The target is a putative bacterial 3-demethylubiquinone-9 3-methyltransferase of the glyoxalase superfamily.

Target sequence: MTTINPALLYGGNAEEALDYYSSIFDDSEVLSADRWGPGFDTPEGTLLAATIRIGSLTFTLINGYDAGFTDSVSFQVSCADQAEVDYFWDALTKDGEESQCGWLHDRFGMAWQIVPVQMPGFLGDPDPARAQAAMQAMMGMKKLVIADFESAMDAVGA

Starting minibinder sequence: SEEEMEEALEEVEERMEFIQEMFEELIEELEGEDPDKAEKMYRPMPQYLAMVKEQMLEEVREEFQ

Co-folded model of the target and the binder:
């Protein structure tokens, strides 16, 4: 069976990334970790590559040179409620960078979006005035906040 | 019925056109106030419009099974 998995190249800090993602995502499992043996210029035990399952995806983390990540590739986290949004936002932006409308860069420069599952329903509300209010509220957010969508939408009929 | 489902799918398209136009208009207004922020909205806009449409289509499929 053909499988396709993302492979991420880290600039010498792939073990830090592996530990970091493992600590953030409860639904994760380190599947393998290959390390340099003795007799090489690279110190023995240095991570060469690892595989980790996070949710439904299996990632290969490669220890190599610092090529950098671009916004052309990103991973979206679908959150059931505000507690999950807050948790992942705080964890992934630690030593990273907040951006607009649920986007962020983690401390390694990898792009993520933290999105509550309710968000498409807010933006697609059958009442056009409520949908517009939701959209306008979202354009002012970095972290997406369910209550702020709801407050903006509810104010339309007030 | 098949006819009712087709009407619902056409309504999804009409609603999505309205939502997309509204999103574009709000971004244009933002360009006048904060052009750097407005430029950044072009990444989430197409992504989130696609998510909205997919949810509407799923609701139609669930209603008409």
């Amino acid at each position: 069976m053909t499988t396709i998995n993302p492979a991420l190249l880290y600039g010498g800090n792939a073990e830090e990334a592996l530990d970091y993602y493992s600590s953030i995502f409860d639904d994760s499992e380190v599947l393998s970790a290959d390390r340099w043996g003795p007799g090489f210029d690279t110190p023995e035990g240095t991570l060469l590559a690892a595989t980790i399952r996070i949710g439904s995806l299996t990632f290969t983390l490669i220890n190599g040179y610092d090529a950098g990540f671009t916004d052309s590739v990103s991973f979206q986290v679908s959150c059931a409620d505000q507690a999950e949004v807050d948790y992942f936002w705080d964890a992934l932006t630690k030593d990273g960078e907040e951006s607009q409308c649920g986007w962020l860069h983690d401390r390694f420069g990898m792009a993520w979006q933290i999105v509550p599952v309710q968000m498409p329903g807010f933006l697609g509300d059958p009442d056009p005035a409520r949908a517009q209010a939701a959209m306008q509220a979202m354009m002012g957010m970095k972290k997406l906040v369910i209550a702020d969508f709801e407050s903006a939408m509810d104010a339309v009929g007030a | 019925s098949e006819e009712e489902m087709e009407e619902a799918l056409e309504e999804v398209e009409e609603r999505m056109e309205f939502i997309q136009e509204m999103f574009e208009e709000l971004i244009e207004e933002l360009e006048g106030e904060d052009p750097d922020k407005a430029e950044k909205m072009y990444r989430p806009m197409p992504q989130y419009l696609a998510m909205v449409k997919e949810q509407m289509l799923e609701e139609v499929r669930e209603e008409f099974q």

Every complex here is a computed model, and every binding outcome is a prediction rather than a measurement.

## Step 1: F23M

After F23M, predicted affinity for the target is essentially unchanged. Phe23, in the binder's first helix, rests against three target methionines: Met135, Met138 and Met139. Its replacement reaches only Met135, which binder Ile19 now touches too. A flexible hydrophobic side chain seems an adequate substitute for the ring, and the starting design remains the current lead.

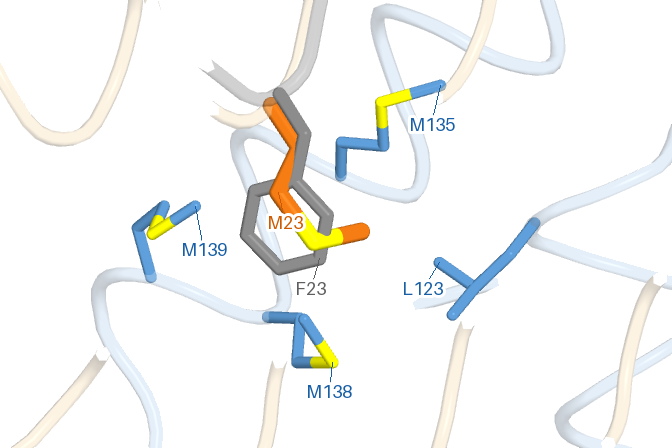
F23M, with the old side chain in gray, the new one in orange, and target Leu123, Met135, Met138 and Met139 in blue. Only one of the repeated predictions is pictured each time, with dashes for its possible hydrogen bonds; the description keeps to bonds found in a majority of the models.

## Step 2: R15N+R43F

With R15N+R43F, modelled affinity is compromised, so we keep neither mutation. In the first helix, the shorter asparagine loses Arg15's hydrogen bond to the backbone of target Gly124. In the second, phenylalanine preserves Arg43's packing against target Trp103 but cannot make its salt bridge to Asp71 or its hydrogen bond to Ser99. Either mutation could be responsible.

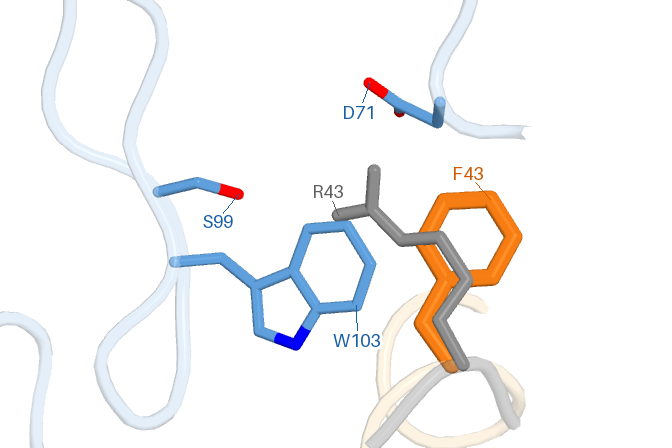
R43F beside target Asp71, Ser99 and Trp103.

## Step 3: F18I

For F18I, the predicted outcome is no real change in affinity. The ring of Phe18, in the first helix, lies against target Pro128, whereas isoleucine finds no lasting partner. Aromatic rings often pair well with proline, but this pairing apparently contributes little. The current lead stands.

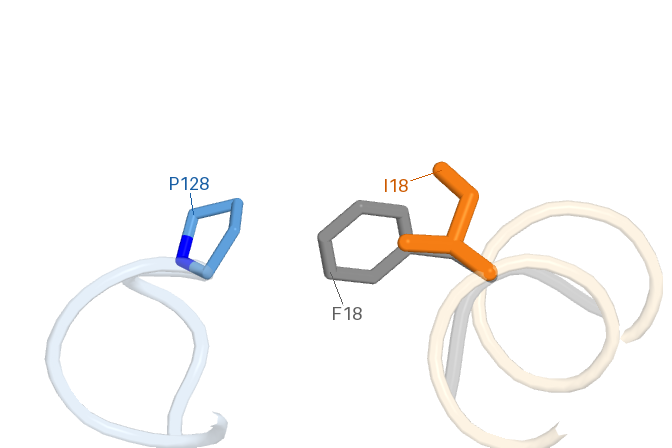
F18I next to target Pro128.

## Step 4: R15L

After R15L, predicted affinity is reduced, and we keep the arginine. Leucine's side chain cannot donate a hydrogen bond, so the link to the backbone of target Gly124 disappears, along with some packing elsewhere. This time position 15 changes alone, which gives us better grounds to infer that arginine's long, polar reach matters.

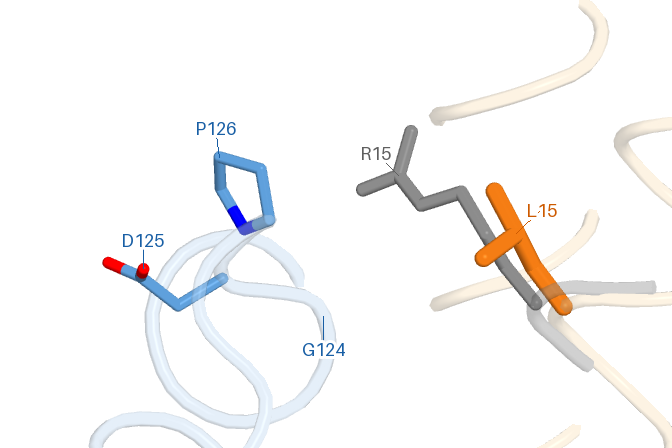
R15L near target Gly124, Asp125 and Pro126.

## Step 5: L30Y

L30Y leaves the design in the same predicted affinity class. Tyrosine takes over leucine's contact between the first helix and target Met139, while binder Lys37 loses its hydrogen bond to that methionine's backbone. There seems to be room for a ring here but no net benefit, so leucine stays.

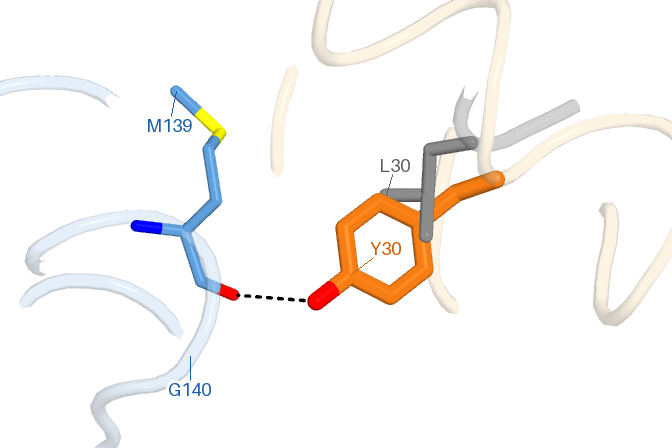
L30Y alongside target Met139 and Gly140.

## Step 6: I27P+R43G

For I27P+R43G, the prediction is a large loss of affinity, and the pair is dropped. Proline at 27 still touches target Met139, but binder Phe23 loses both Met138 and Met139. Glycine at 43 gives up the bonds to target Asp71 and Ser99 and only grazes Trp103. Proline and glycine also tend to destabilize helices, so both binder helices may suffer, though we cannot divide the blame.

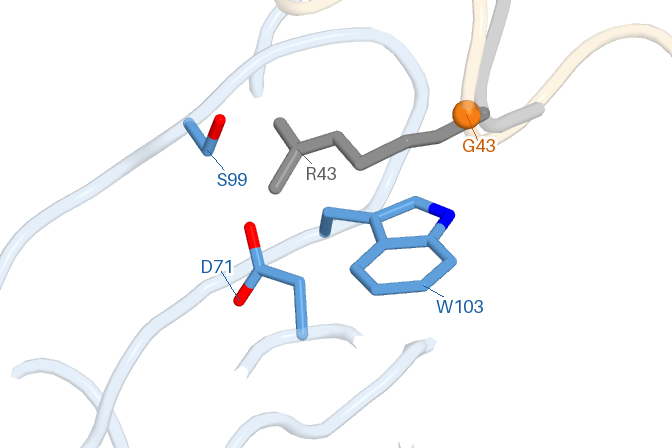
R43G with target Asp71, Ser99 and Trp103.

## Step 7: L30M

Computed affinity after L30M is about the same, so the current lead holds. Methionine sits against target Met139 just as leucine does, and the other contacts persist. With leucine, tyrosine and methionine faring alike, position 30 looks tolerant of different large side chains that offer hydrophobic surface.

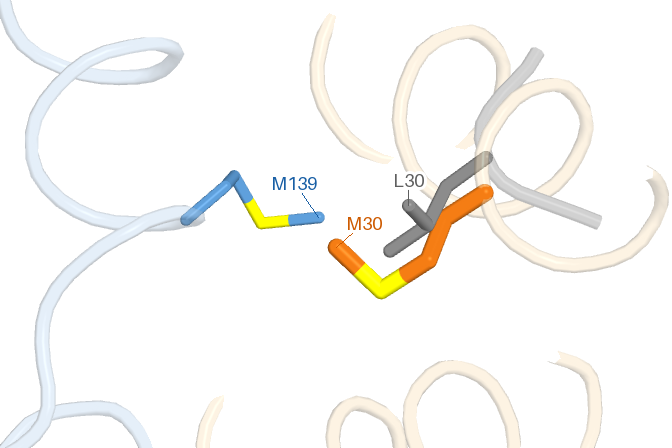
L30M beside target Met139.

## Step 8: R15K+Y48I

With R15K+Y48I, expected affinity is compromised, and neither mutation goes forward. Lysine keeps the positive charge at 15 yet misses the hydrogen bond to target Gly124. In the second helix, isoleucine retains Tyr48's contacts with target Met119 and Met138, but loses Val115 and, having no hydroxyl, the bond to the Cys101 backbone. Both losses plausibly matter, but this step cannot separate them.

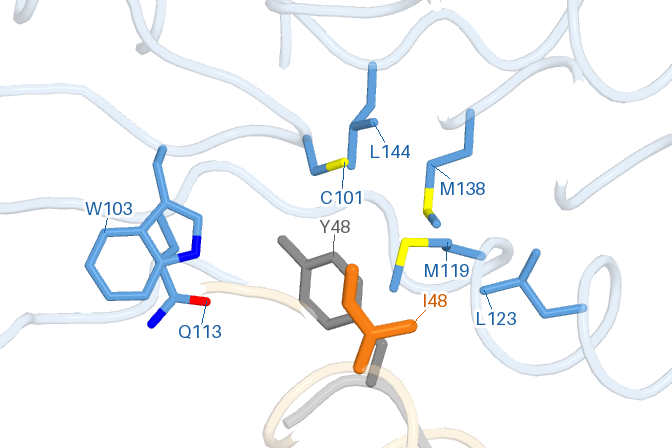
Y48I among target residues including Cys101, Gln113, Met119 and Met138.

## Step 9: K37R

The predicted outcome for K37R is no appreciable change in affinity. Lys37, in the second helix, leans on target Gln100 and hydrogen bonds to the backbone of Met139. Arginine, also long and positively charged, does both jobs, which probably explains the tie. We stay with lysine.

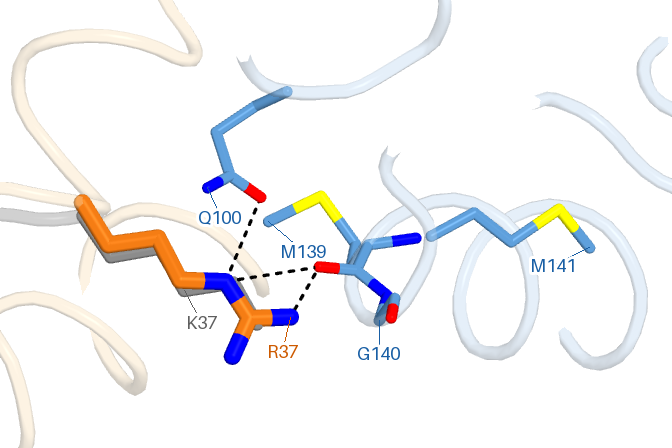
K37R near target Gln100, Met139, Gly140 and Met141.

## Step 10: M56S

After M56S, modelled affinity for the target is reduced. Met56, in the second helix, covers target Gly124, and the small, polar serine does not. Binder Val52 picks up that glycine, but binder Met51 loses target Gln76 and Met119, and binder Phe23 loses Met139. Glycine leaves backbone exposed, and a long nonpolar side chain may cover it better. We keep Met56.

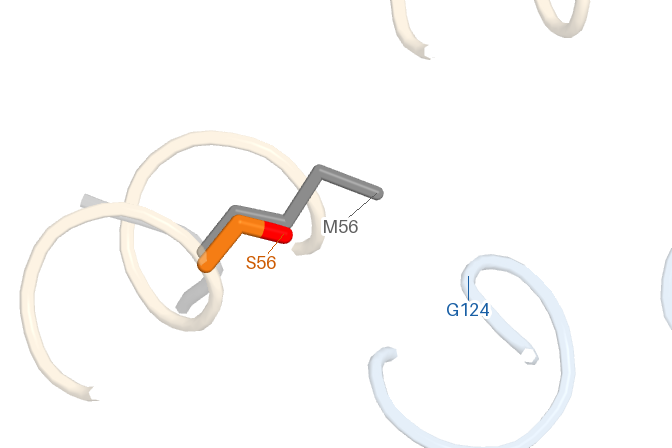
M56S next to target Gly124.

## Step 11: Q55D

The predicted affinity class for Q55D is unaltered. At this second-helix position, aspartate touches target Pro120 as glutamine does. The contact apparently survives a shorter side chain and a negative charge without gaining from either, so the starting design is still the current lead.

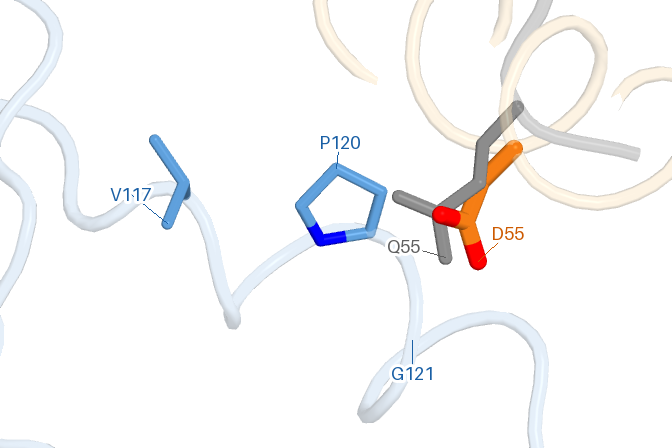
Q55D with target Val117, Pro120 and Gly121.

## Step 12: Q20D+M22V

For Q20D+M22V, the predicted outcome is a gain of affinity, and this design becomes the current lead. Both mutations are in the first helix. Position 20 has no stable target contact before or after, while the smaller valine at 22 keeps target Gln132 and Met135 and releases Ala131.

Now notice the second helix: binder Met45 gains packing against target Met138, and binder Tyr48 against target Cys101. Perhaps the helices settle more snugly onto the target, but we cannot credit either mutation alone.

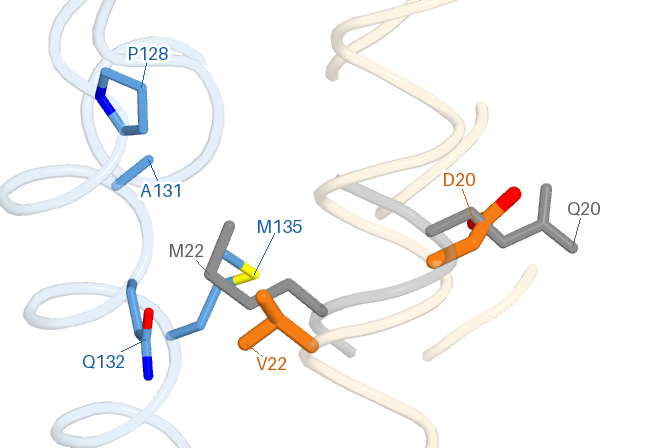
Q20D+M22V with target Pro128, Ala131, Gln132 and Met135.

## Step 13: K37R

When K37R is added to the new current lead, predicted affinity is practically unchanged. Arginine preserves lysine's contacts with target Gln100 and Met139 and adds a hydrogen bond to Gln100. Such a bond may merely replace one with water, so an extra contact need not help. We leave this mutation behind.

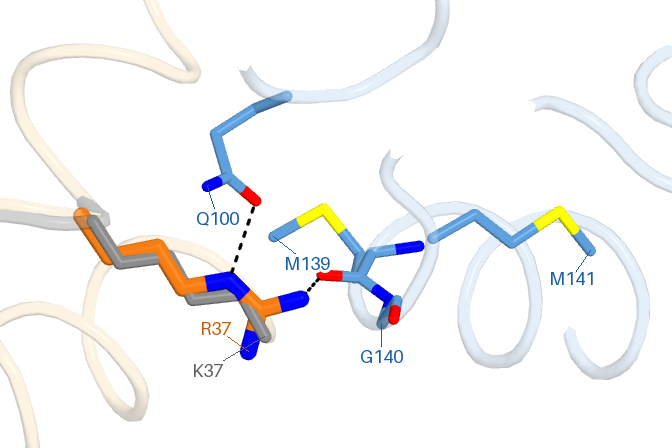
K37R beside target Gln100, Met139, Gly140 and Met141.

## Step 14: P44I

P44I moves the design into an improved class of predicted affinity, and joins Q20D+M22V in the current lead. Pro44, in the second helix, touches target Cys101 and Trp103, and isoleucine extends that packing to Gln100. Binder Lys40 and Tyr48 gain hydrogen bonds to target Ser99 and Gln113, respectively, and binder Met45 reaches target Met139.

Isoleucine may fill the space better while restoring the backbone hydrogen bond donor that proline lacks. The gain comes even though binder Lys37 leaves target Gln100 and binder Arg43 loses its salt bridge to Asp71, so that bridge looks dispensable here.

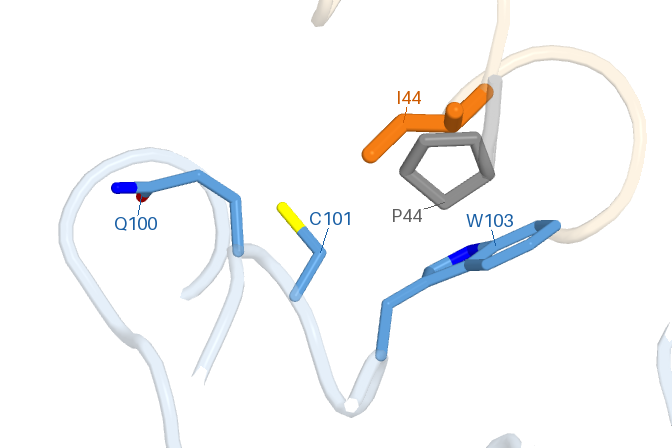
P44I alongside target Gln100, Cys101 and Trp103.

## Step 15: F23M+M41L

For F23M+M41L, the prediction is a loss of affinity, and the current lead stays. Methionine at 23 keeps target Met135 and Met139 and adds Leu123. In the second helix, Met41 spans target Gln100, Cys101 and Met139, but branched leucine touches only Cys101, and binder Lys40 loses its bond to target Ser99. Suspicion falls on M41L because F23M was neutral earlier, though that was in a different design.

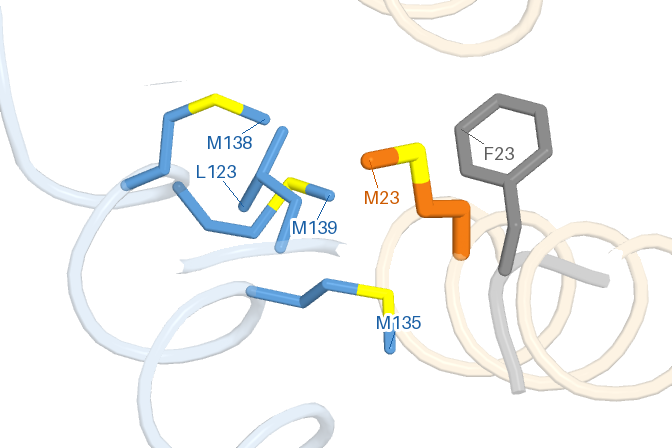
F23M among target Leu123, Met135, Met138 and Met139.

## Step 16: Q55W

Expected affinity after Q55W is more or less unchanged. Tryptophan keeps glutamine's contact with target Pro120 and extends to Gly121, while binder Arg15 picks up target Pro126. Covering more of this surface seems to bring no net advantage, so we retain glutamine.

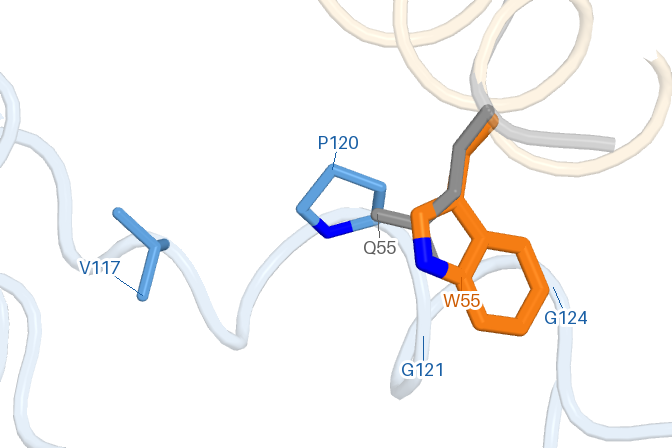
Q55W near target Val117, Pro120, Gly121 and Gly124.

## Step 17: Q55H

With Q55H, computed affinity is compromised, and we set it aside. Histidine touches target Pro120 and Gly121 just as tryptophan does, so the local contacts do not explain the result. Among several shifts farther away, binder Tyr48 loses its bond to target Gln113, and binder Ile27 and Met45 leave target Met139. Those changes may contribute.

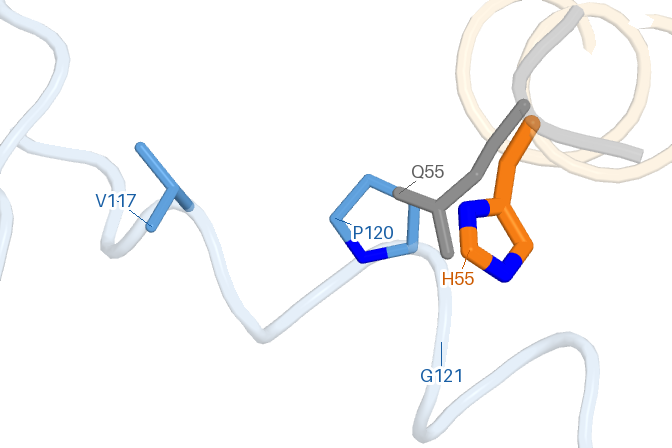
Q55H beside target Val117, Pro120 and Gly121.

## Step 18: I19W

The predicted outcome for I19W is a large loss of affinity, so isoleucine stays. Ile19, in the first helix, only brushes target Leu123, Gly124 and Met135, whereas tryptophan presses against Pro128, Ala131 and Met135. The added contacts do not account for the drop. One possibility is that the bulky ring fits only at the cost of strain.

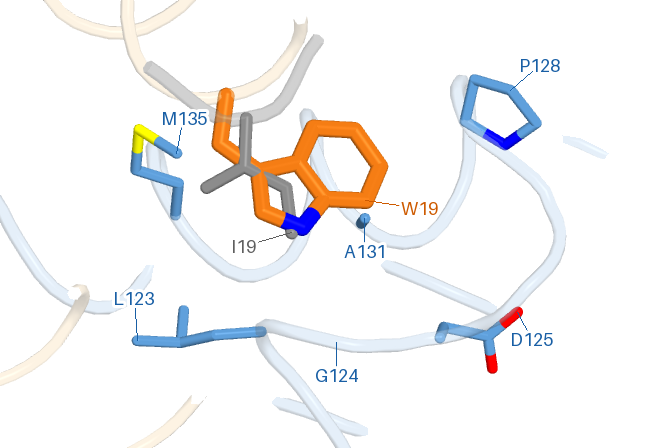
I19W among target residues including Leu123, Pro128, Ala131 and Met135.

## Step 19: F23L

After F23L, modelled affinity is about unchanged, and the current lead holds. Leucine keeps target Met135 but lets go of Met139, as does binder Ile27. As with methionine in the first step, a hydrophobic side chain that reaches Met135 appears sufficient at position 23.

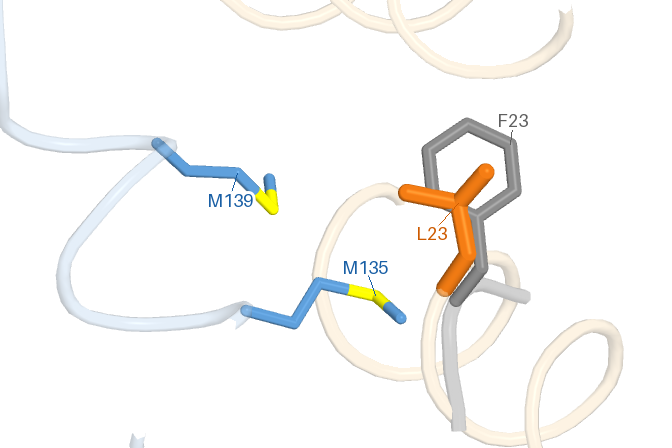
F23L next to target Met135 and Met139.

## The resulting design

The best design overall carries Q20D+M22V+P44I, and its predicted binding is far better than that of the starting design.

Final sequence: SEEEMEEALEEVEERMEFIDEVFEELIEELEGEDPDKAEKMYRIMPQYLAMVKEQMLEEVREEFQ

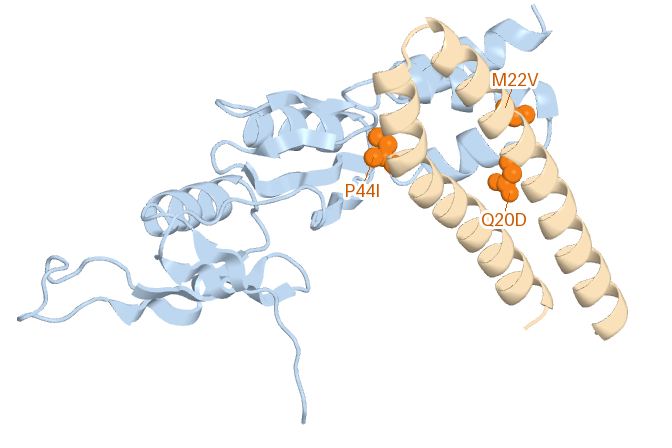
The whole final complex, with the target in pale blue, the binder in pale orange, and the side chains changed by Q20D+M22V+P44I as orange spheres.

So what does this target want from a binder? The predictions favor hydrophobic cover for target Met135, Met138 and Met139, supplied by binder positions 22, 23, 26, 27, 41, 45 and 48. They favor isoleucine over proline at 44, against target Gln100, Cys101 and Trp103, and they favor binder Asp20 and Val22, tested only as a pair. Binder Met51, Val52 and Met56 continue the nonpolar surface along the target helix from Met119 to Gly124, with methionine preferred to serine at 56.

Around this packing, the favored design places hydrogen bonds from binder Arg15 to target Gly124, Lys40 to Ser99, Gln47 to Gln76 and Gln113, and Tyr48 to Cys101 and Gln113. The case for arginine at 15 is direct, support for Met41 and Tyr48 comes from paired mutations, and Lys40 and Gln47 are never varied.

Binder positions 18, 23, 30 and 37 tolerate the single substitutions tried, and 55 accepts aspartate or tryptophan but not histidine. Above all, the predictions favor avoiding tryptophan at 19 and the combination of proline at 27 with glycine at 43.